# Fitting an antibody Fv to a Bacteroidota NADH dehydrogenase

The site on this Bacteroidota NADH dehydrogenase posed a mixed chemical problem. Hydrophobic side chains lay among exposed backbone groups, small polar residues and charges of both signs, so a binder had to cover the nonpolar surface without leaving buried polar groups unpaired.

Target sequence: MAEKIEITICLGSSCFSRGNGKALKAINAFLEENKLKDKVFFHGELCTGNCAKGPILKVEDKLYEEVDPDSVVEILNGVFGLV

Starting Fv: VH: QVQLVQSGAEVKKPGSSVKVSCKASGYTEDYDFLHWVRQAPGQGLEWIGYIWLFNDNTEYNQKFKDKATITADESTNTAYMELSSLRSEDTAVYYCARLRGDPYYWGQGTLVTVSS VL: DIQMTQSPSTLSASVGDRVTITCSASSSVYELHWYQQKPGKAPKLLIYTASNLASGVPARFSGSGSGTEFTLTISSLQPDDFATYYCHQTSSKPYTFGQGTKVEVK

Binder residues are labelled heavy or light and numbered sequentially along each chain. Initially, heavy F33 and W52 covered target L11 and the strand around G44, while light Y30 and E31 met the loops bearing target C47 and C51. Each trial mutated the best design so far, termed the reference. All structures and binding changes were computed predictions, not laboratory measurements.

## 1. Heavy F33Y/W52F/R100F, light E31Y

The first variant was heavy F33Y/W52F/R100F with light E31Y, and the predicted verdict was impaired binding. In the reference, heavy F33 and W52 covered target L11, heavy R100 met target F16, and light E31 hydrogen-bonded to the backbone of target S13. The variant had no reliable pose, and no single mutation could be blamed.

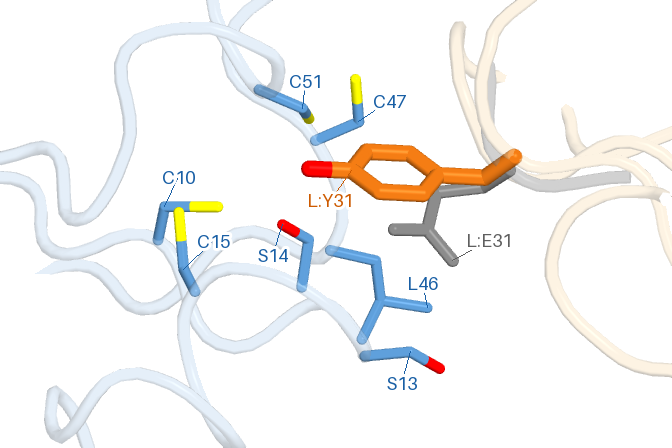
Light E31Y is overlaid on the earlier pose, with the old side chain gray, the new one orange, and target residues including S13, C47 and C51 blue. These views use one predicted model apiece and draw its polar contacts as dashes; the text counts only contacts that most of the models share.

## 2. Heavy P103I, light Y95F

When heavy P103I with light Y95F was assessed, predicted binding was on par with the reference, which was retained. Neither residue at heavy 103 touched the target steadily. Light F95 lay against target L46 as the tyrosine had, suggesting that the hydroxyl was dispensable. Heavy Y50 also reached that leucine, while some light-chain contacts lapsed.

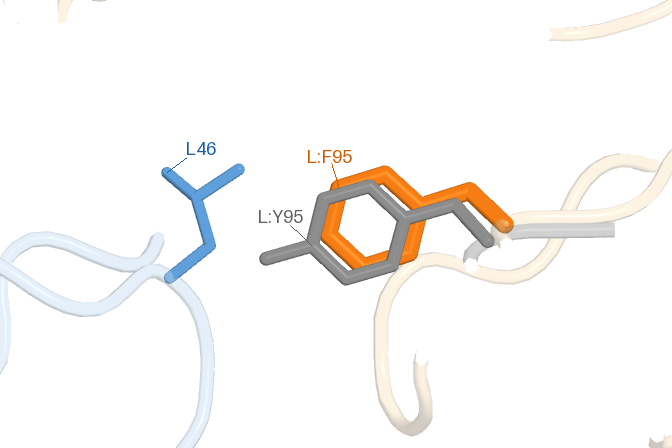
Light Y95F is shown beside target L46.

## 3. Heavy W52M/G101Y

For heavy W52M/G101Y, predicted binding strength shrank. Heavy W52 had spanned target L11, L24 and F42 to G44, and the backbone of heavy G101 had hydrogen-bonded to target S13. Methionine may have been a poor substitute for the broad indole, although the new contacts were uncertain.

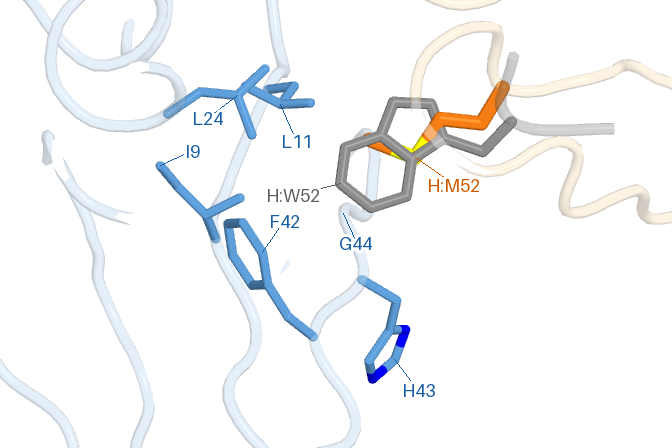
Heavy W52M is shown among target I9, L11, L24 and F42 to G44.

## 4. Heavy G101L, light Y48N

Carrying heavy G101L and light Y48N, the modelled complex appeared about as stable as the reference, which stood. Heavy 101 traded its hydrogen bond to target S13 for packing against target F16, and light N48 only grazed the serine that tyrosine had covered. Gains elsewhere, including a salt bridge from heavy E29 to target K25, may have offset these losses.

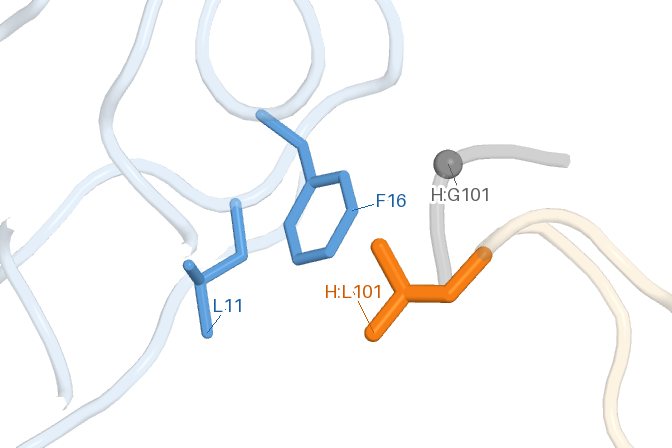
Heavy G101L is shown near target L11 and F16, with the old binder overlaid on the new pose.

## 5. Heavy N57Y/R100Y

Swapping in heavy N57Y/R100Y gave a weaker predicted binder. Heavy N57 had hydrogen-bonded to the backbone of target F42, and heavy R100 had rested on target F16. Rigid rings may have fitted poorly at either position, but no dependable pose showed this.

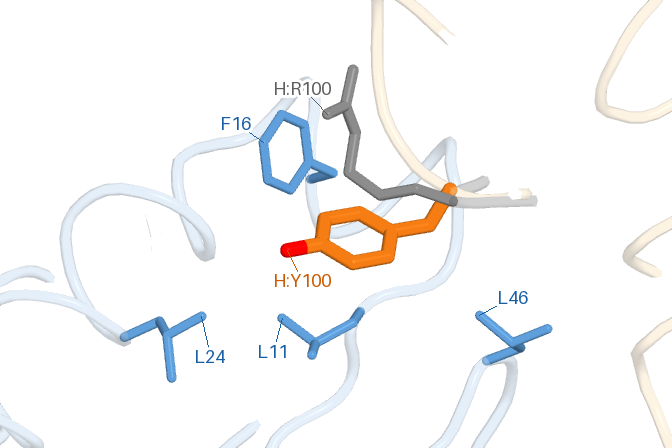
Heavy R100Y is shown with target L11, F16, L24 and L46.

## 6. Heavy N57F, light E31Y

For heavy N57F with light E31Y, the computed verdict was an impaired binder. Both original side chains had hydrogen-bonded to target backbone, at F42 and S13 respectively. The variant could not be placed with confidence, so the loss of those bonds remained only a plausible cause.

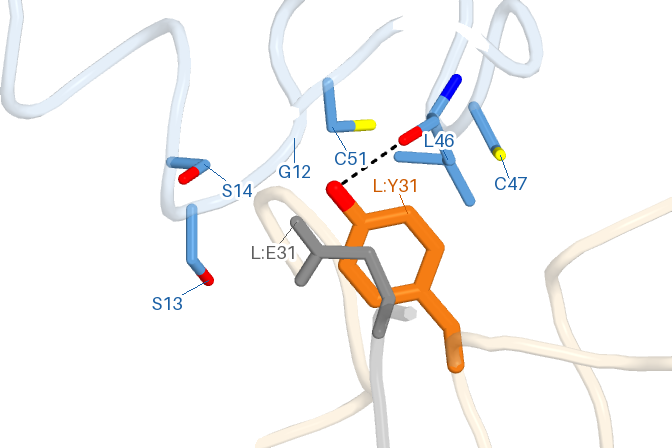
Light E31Y is shown near target G12, S13 and C47.

## 7. Heavy F54N/N57M

Heavy F54N/N57M was assessed next, and its predicted binding was stronger than that of the reference. Heavy F54 had lain against target L24, N28 and F42, whereas the asparagine hydrogen-bonded to target N28. Heavy 57 made the opposite exchange, giving up a backbone hydrogen bond to rest against target H43.

Pairing amide with amide and laying a flexible thioether against a ring were both chemically reasonable, but their contributions were not separated. This variant became the reference.

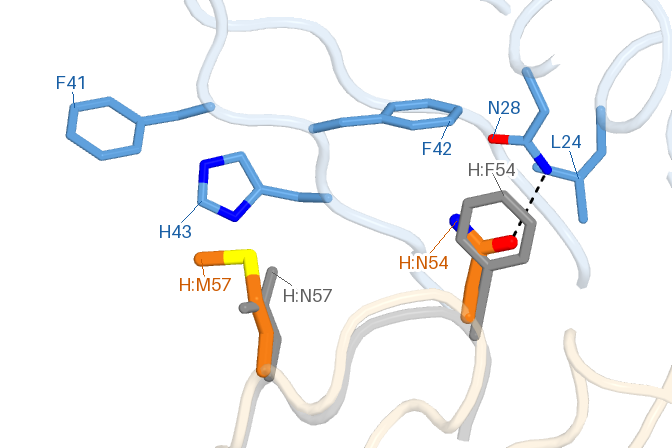
Heavy F54N/N57M is shown with target L24, N28, F42 and H43.

## 8. Heavy F33T, light S91D

With heavy F33T and light S91D, computed binding strength fell. Threonine probably could not match the ring's coverage of target L11 and G44 to L46, while aspartate introduced a charge where serine had touched target C47. No trustworthy pose distinguished these explanations.

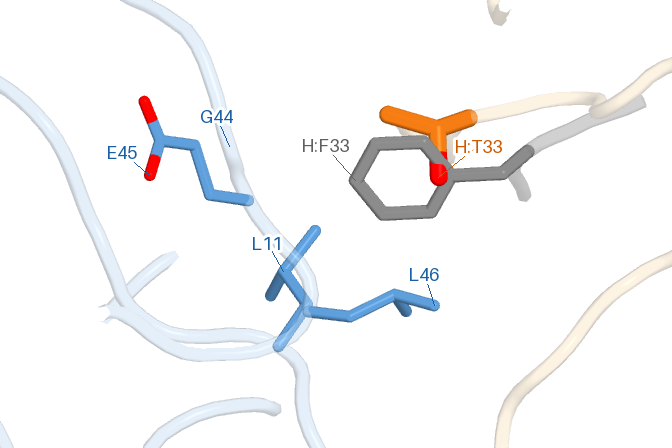
Heavy F33T is shown against target L11, G44, E45 and L46.

## 9. Heavy N54R, light Y95F

Carrying heavy N54R and light Y95F, the modelled complex appeared far less stable than the reference, and its geometry was unresolved. Because light Y95F had been tolerated in trial 2, suspicion fell on the long, charged arginine, which replaced the compact hydrogen-bonding partner of target N28.

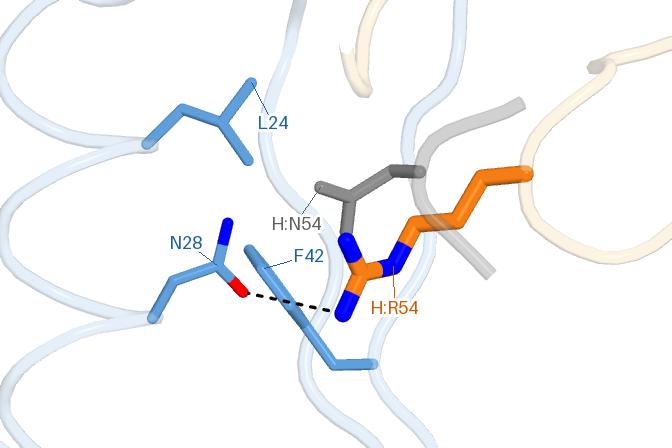
Heavy N54R is shown near target L24, N28 and F42.

## 10. Heavy N55P, light Y30F

Introducing heavy N55P and light Y30F left a much weaker predicted binder. Proline could not reproduce the hydrogen bond from heavy N55 to the backbone of target F42, and may have distorted CDR-H2. Light Y30, previously against target S14, C51 and A52, lost only its hydroxyl. Without a credible pose, neither mutation could be cleared.

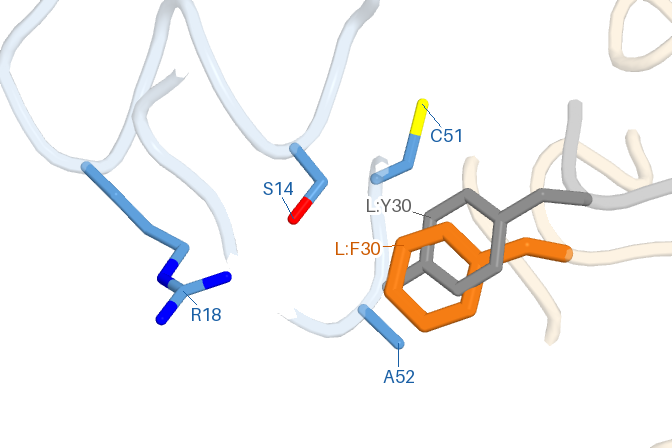
Light Y30F is shown with target S14, R18, C51 and A52.

## 11. Heavy F33Y/G101R

The predicted verdict on heavy F33Y/G101R was severely impaired binding. One mutation added a hydroxyl to a ring lying against target L11 and L46, and the other put a bulky cation where the glycine backbone had bonded to target S13. Crowding or polar burial may have resulted, though the new arrangement was undetermined.

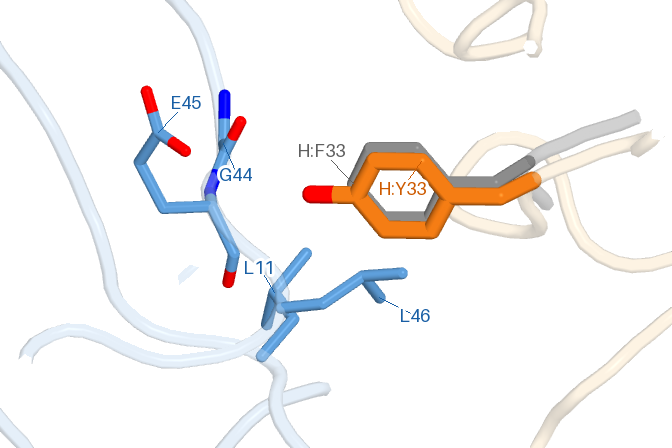
Heavy F33Y is shown beside target L11, G44, E45 and L46.

## 12. Heavy N54F, light Y30S/E31N/S91D

When heavy N54F with light Y30S/E31N/S91D was assessed, predicted binding was far weaker than that of the reference. The heavy reversion removed the hydrogen-bonding partner of target N28, while the light mutations altered residues facing target S13, C47 and C51. With so many changes and no settled pose, the cause was unclear.

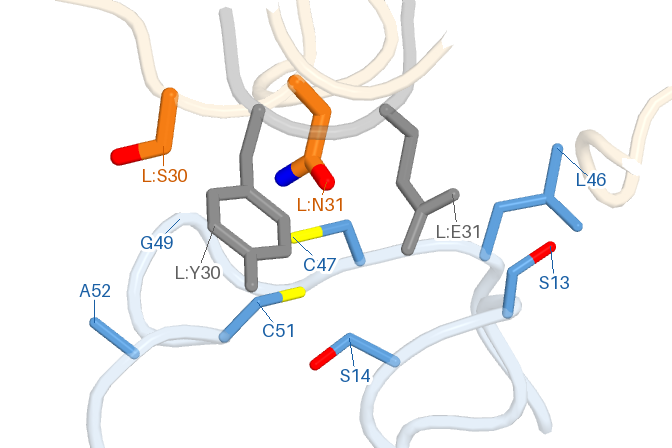
Light Y30S/E31N is shown near target S13, S14, C47 and C51.

## 13. Light Y30S/E31Y

For light Y30S/E31Y, expected binding strength dropped sharply. Serine removed the ring lying on target C51 and A52, and tyrosine replaced the glutamate bonded to the backbone of target S13. The new contacts were unreliable, but every variant containing light E31Y had now lost ground, suggesting that a ring fitted poorly there.

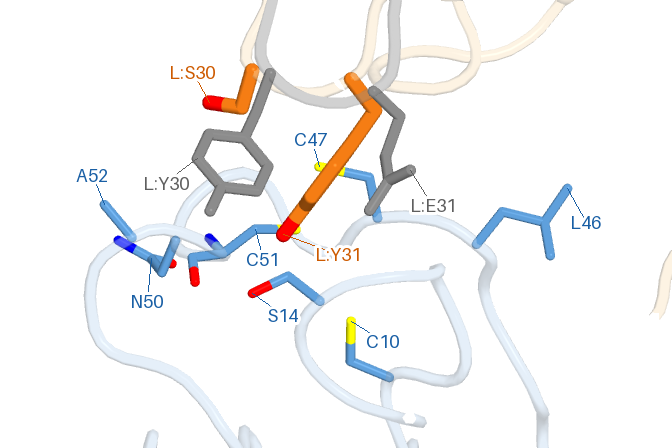
Light Y30S/E31Y is overlaid on the earlier pose near target S14, C47, C51 and A52.

## 14. Heavy Y31D/L99N

Carrying heavy Y31D/L99N, the modelled complex appeared more stable than the reference. Heavy Y31 had leaned on target F16 and L24; aspartate kept the leucine contact and formed a salt bridge with target K25. Heavy E29 also paired with that lysine, although the like charge of heavy R100 now lay close to it.

Heavy 99 only brushed target L46 before and after, so charge pairing seemed the likelier source of the gain. Both mutations were carried forward.

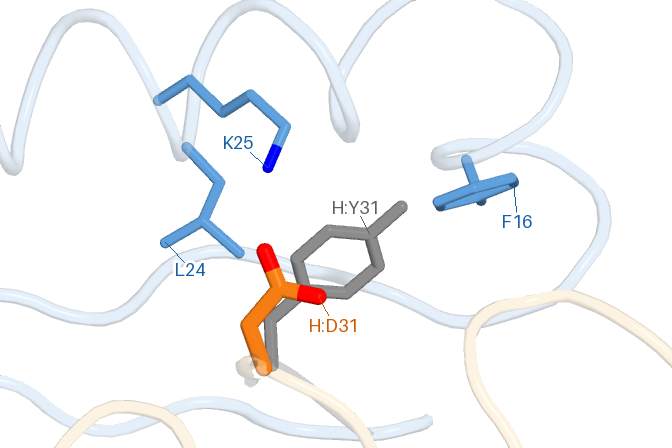
Heavy Y31D is shown with target F16, L24 and K25.

## 15. Heavy W52F, light E31Y

Substituting heavy W52F and light E31Y produced a far weaker predicted binder, with no well-defined pose. The smaller ring may have underfilled the surface between target L11, L24 and F42, while tyrosine may have crowded target C47, which light E31 had touched. As in trial 1, the two effects were confounded.

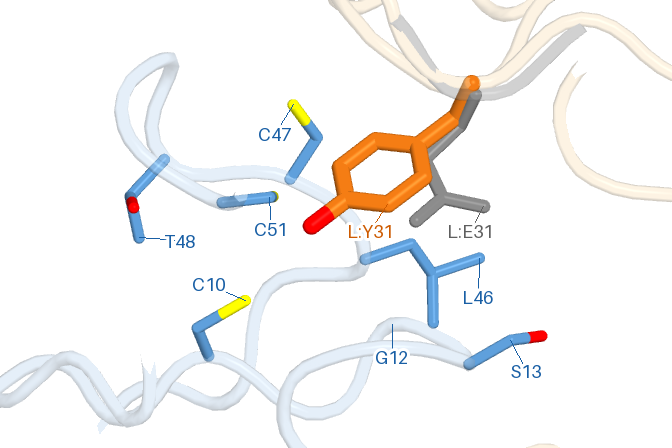
Light E31Y is overlaid on the earlier pose near target G12, S13, C47 and C51.

## 16. Heavy D102P/P103S, light Y30S/Y95F

For heavy D102P/P103S with light Y30S/Y95F, the predicted verdict was an improved binder. Heavy D102 had scarcely reached target F16, whereas proline sat against both target S13 and F16, plausibly offering the aromatic ring a better, nonpolar partner. Heavy 103 still made no steady contact.

Light F95 stayed on target L46, but light S30 only skimmed target C47 and C51, and light T90 and S91 lost their contacts. No mutation could be credited alone, and all four entered the reference.

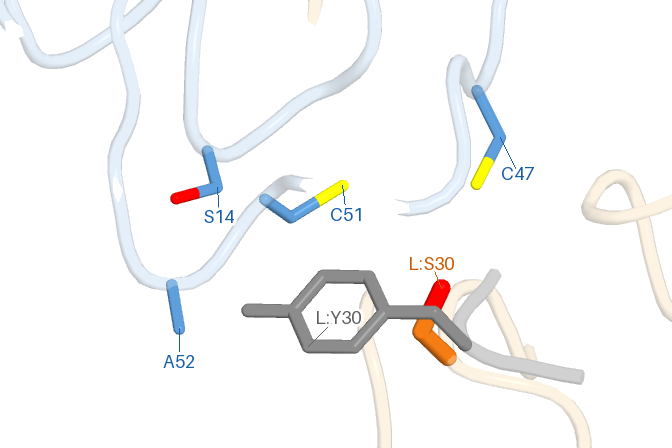
Light Y30S is shown near target S14, C47, C51 and A52.

## 17. Heavy D31Y, light S30Y

The reversions heavy D31Y and light S30Y were assessed together, and predicted binding was weaker than that of the reference. Heavy Y31 covered target F16, L24 and K25, and light Y30 met target C51 and A52. However, the salt bridges from heavy E29, D30 and D31 to target K25 all disappeared, suggesting that charge pairing was worth more than the added aromatic packing.

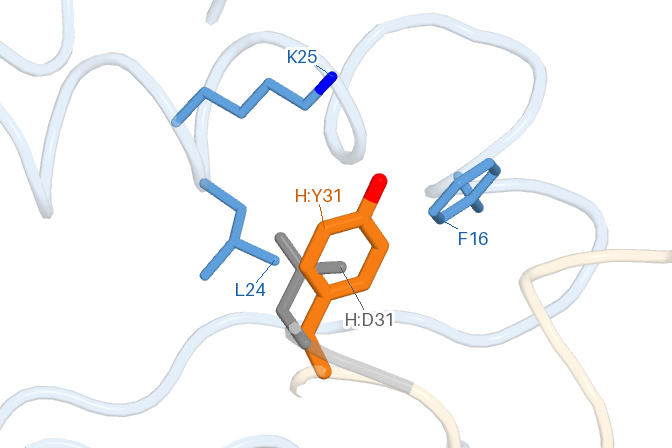
Heavy D31Y is shown with target F16, L24 and K25.

## The final design and what the predictions favored

The best design came from trial 16 and carried heavy Y31D/F54N/N57M/L99N/D102P/P103S with light Y30S/Y95F. It was predicted to bind far better than the starting Fv, although confidence in its interface was moderate.

Final Fv: VH: QVQLVQSGAEVKKPGSSVKVSCKASGYTEDDDFLHWVRQAPGQGLEWIGYIWLNNDMTEYNQKFKDKATITADESTNTAYMELSSLRSEDTAVYYCARNRGPSYYWGQGTLVTVSS VL: DIQMTQSPSTLSASVGDRVTITCSASSSVSELHWYQQKPGKAPKLLIYTASNLASGVPARFSGSGSGTEFTLTISSLQPDDFATYYCHQTSSKPFTFGQGTKVEVK

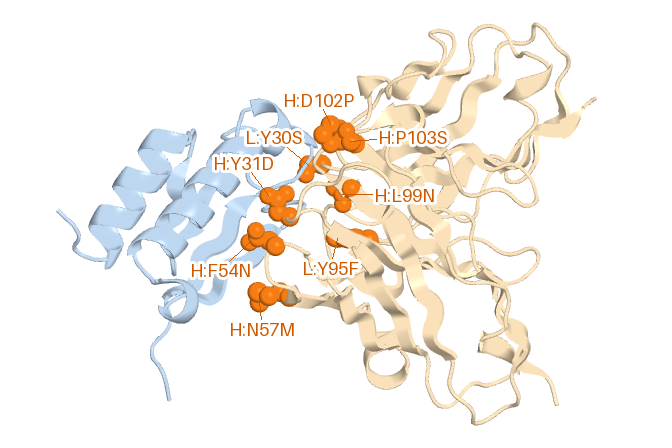
The final complex is shown with the target pale blue, the binder pale orange, and side chains differing from the start as orange spheres.

The predictions favored an aromatic core, with heavy F33 over target L11 and L46 and heavy W52 spanning target I9, L11, L24 and F42. Around it, heavy Y50 and N55 hydrogen-bonded to the backbone of the target strand, a small amide at heavy 54 paired with target N28, and heavy M57 lay against target H43.

At the rim, they favored acidic residues at heavy 29 to 31 facing target K25, while light K93 remained paired with target E45. Heavy P102 gave target F16 a compact nonpolar partner, either tyrosine or phenylalanine at light 95 covered target L46, and light 30 could be small.

The predictions argued against replacing heavy F33 or W52, and against tyrosine at light 31, aspartate at light 91, arginine at heavy 54, proline at heavy 55, or aromatic rings at heavy 57 and 100. Because each was tried only alongside other mutations, these cautions remained inferences.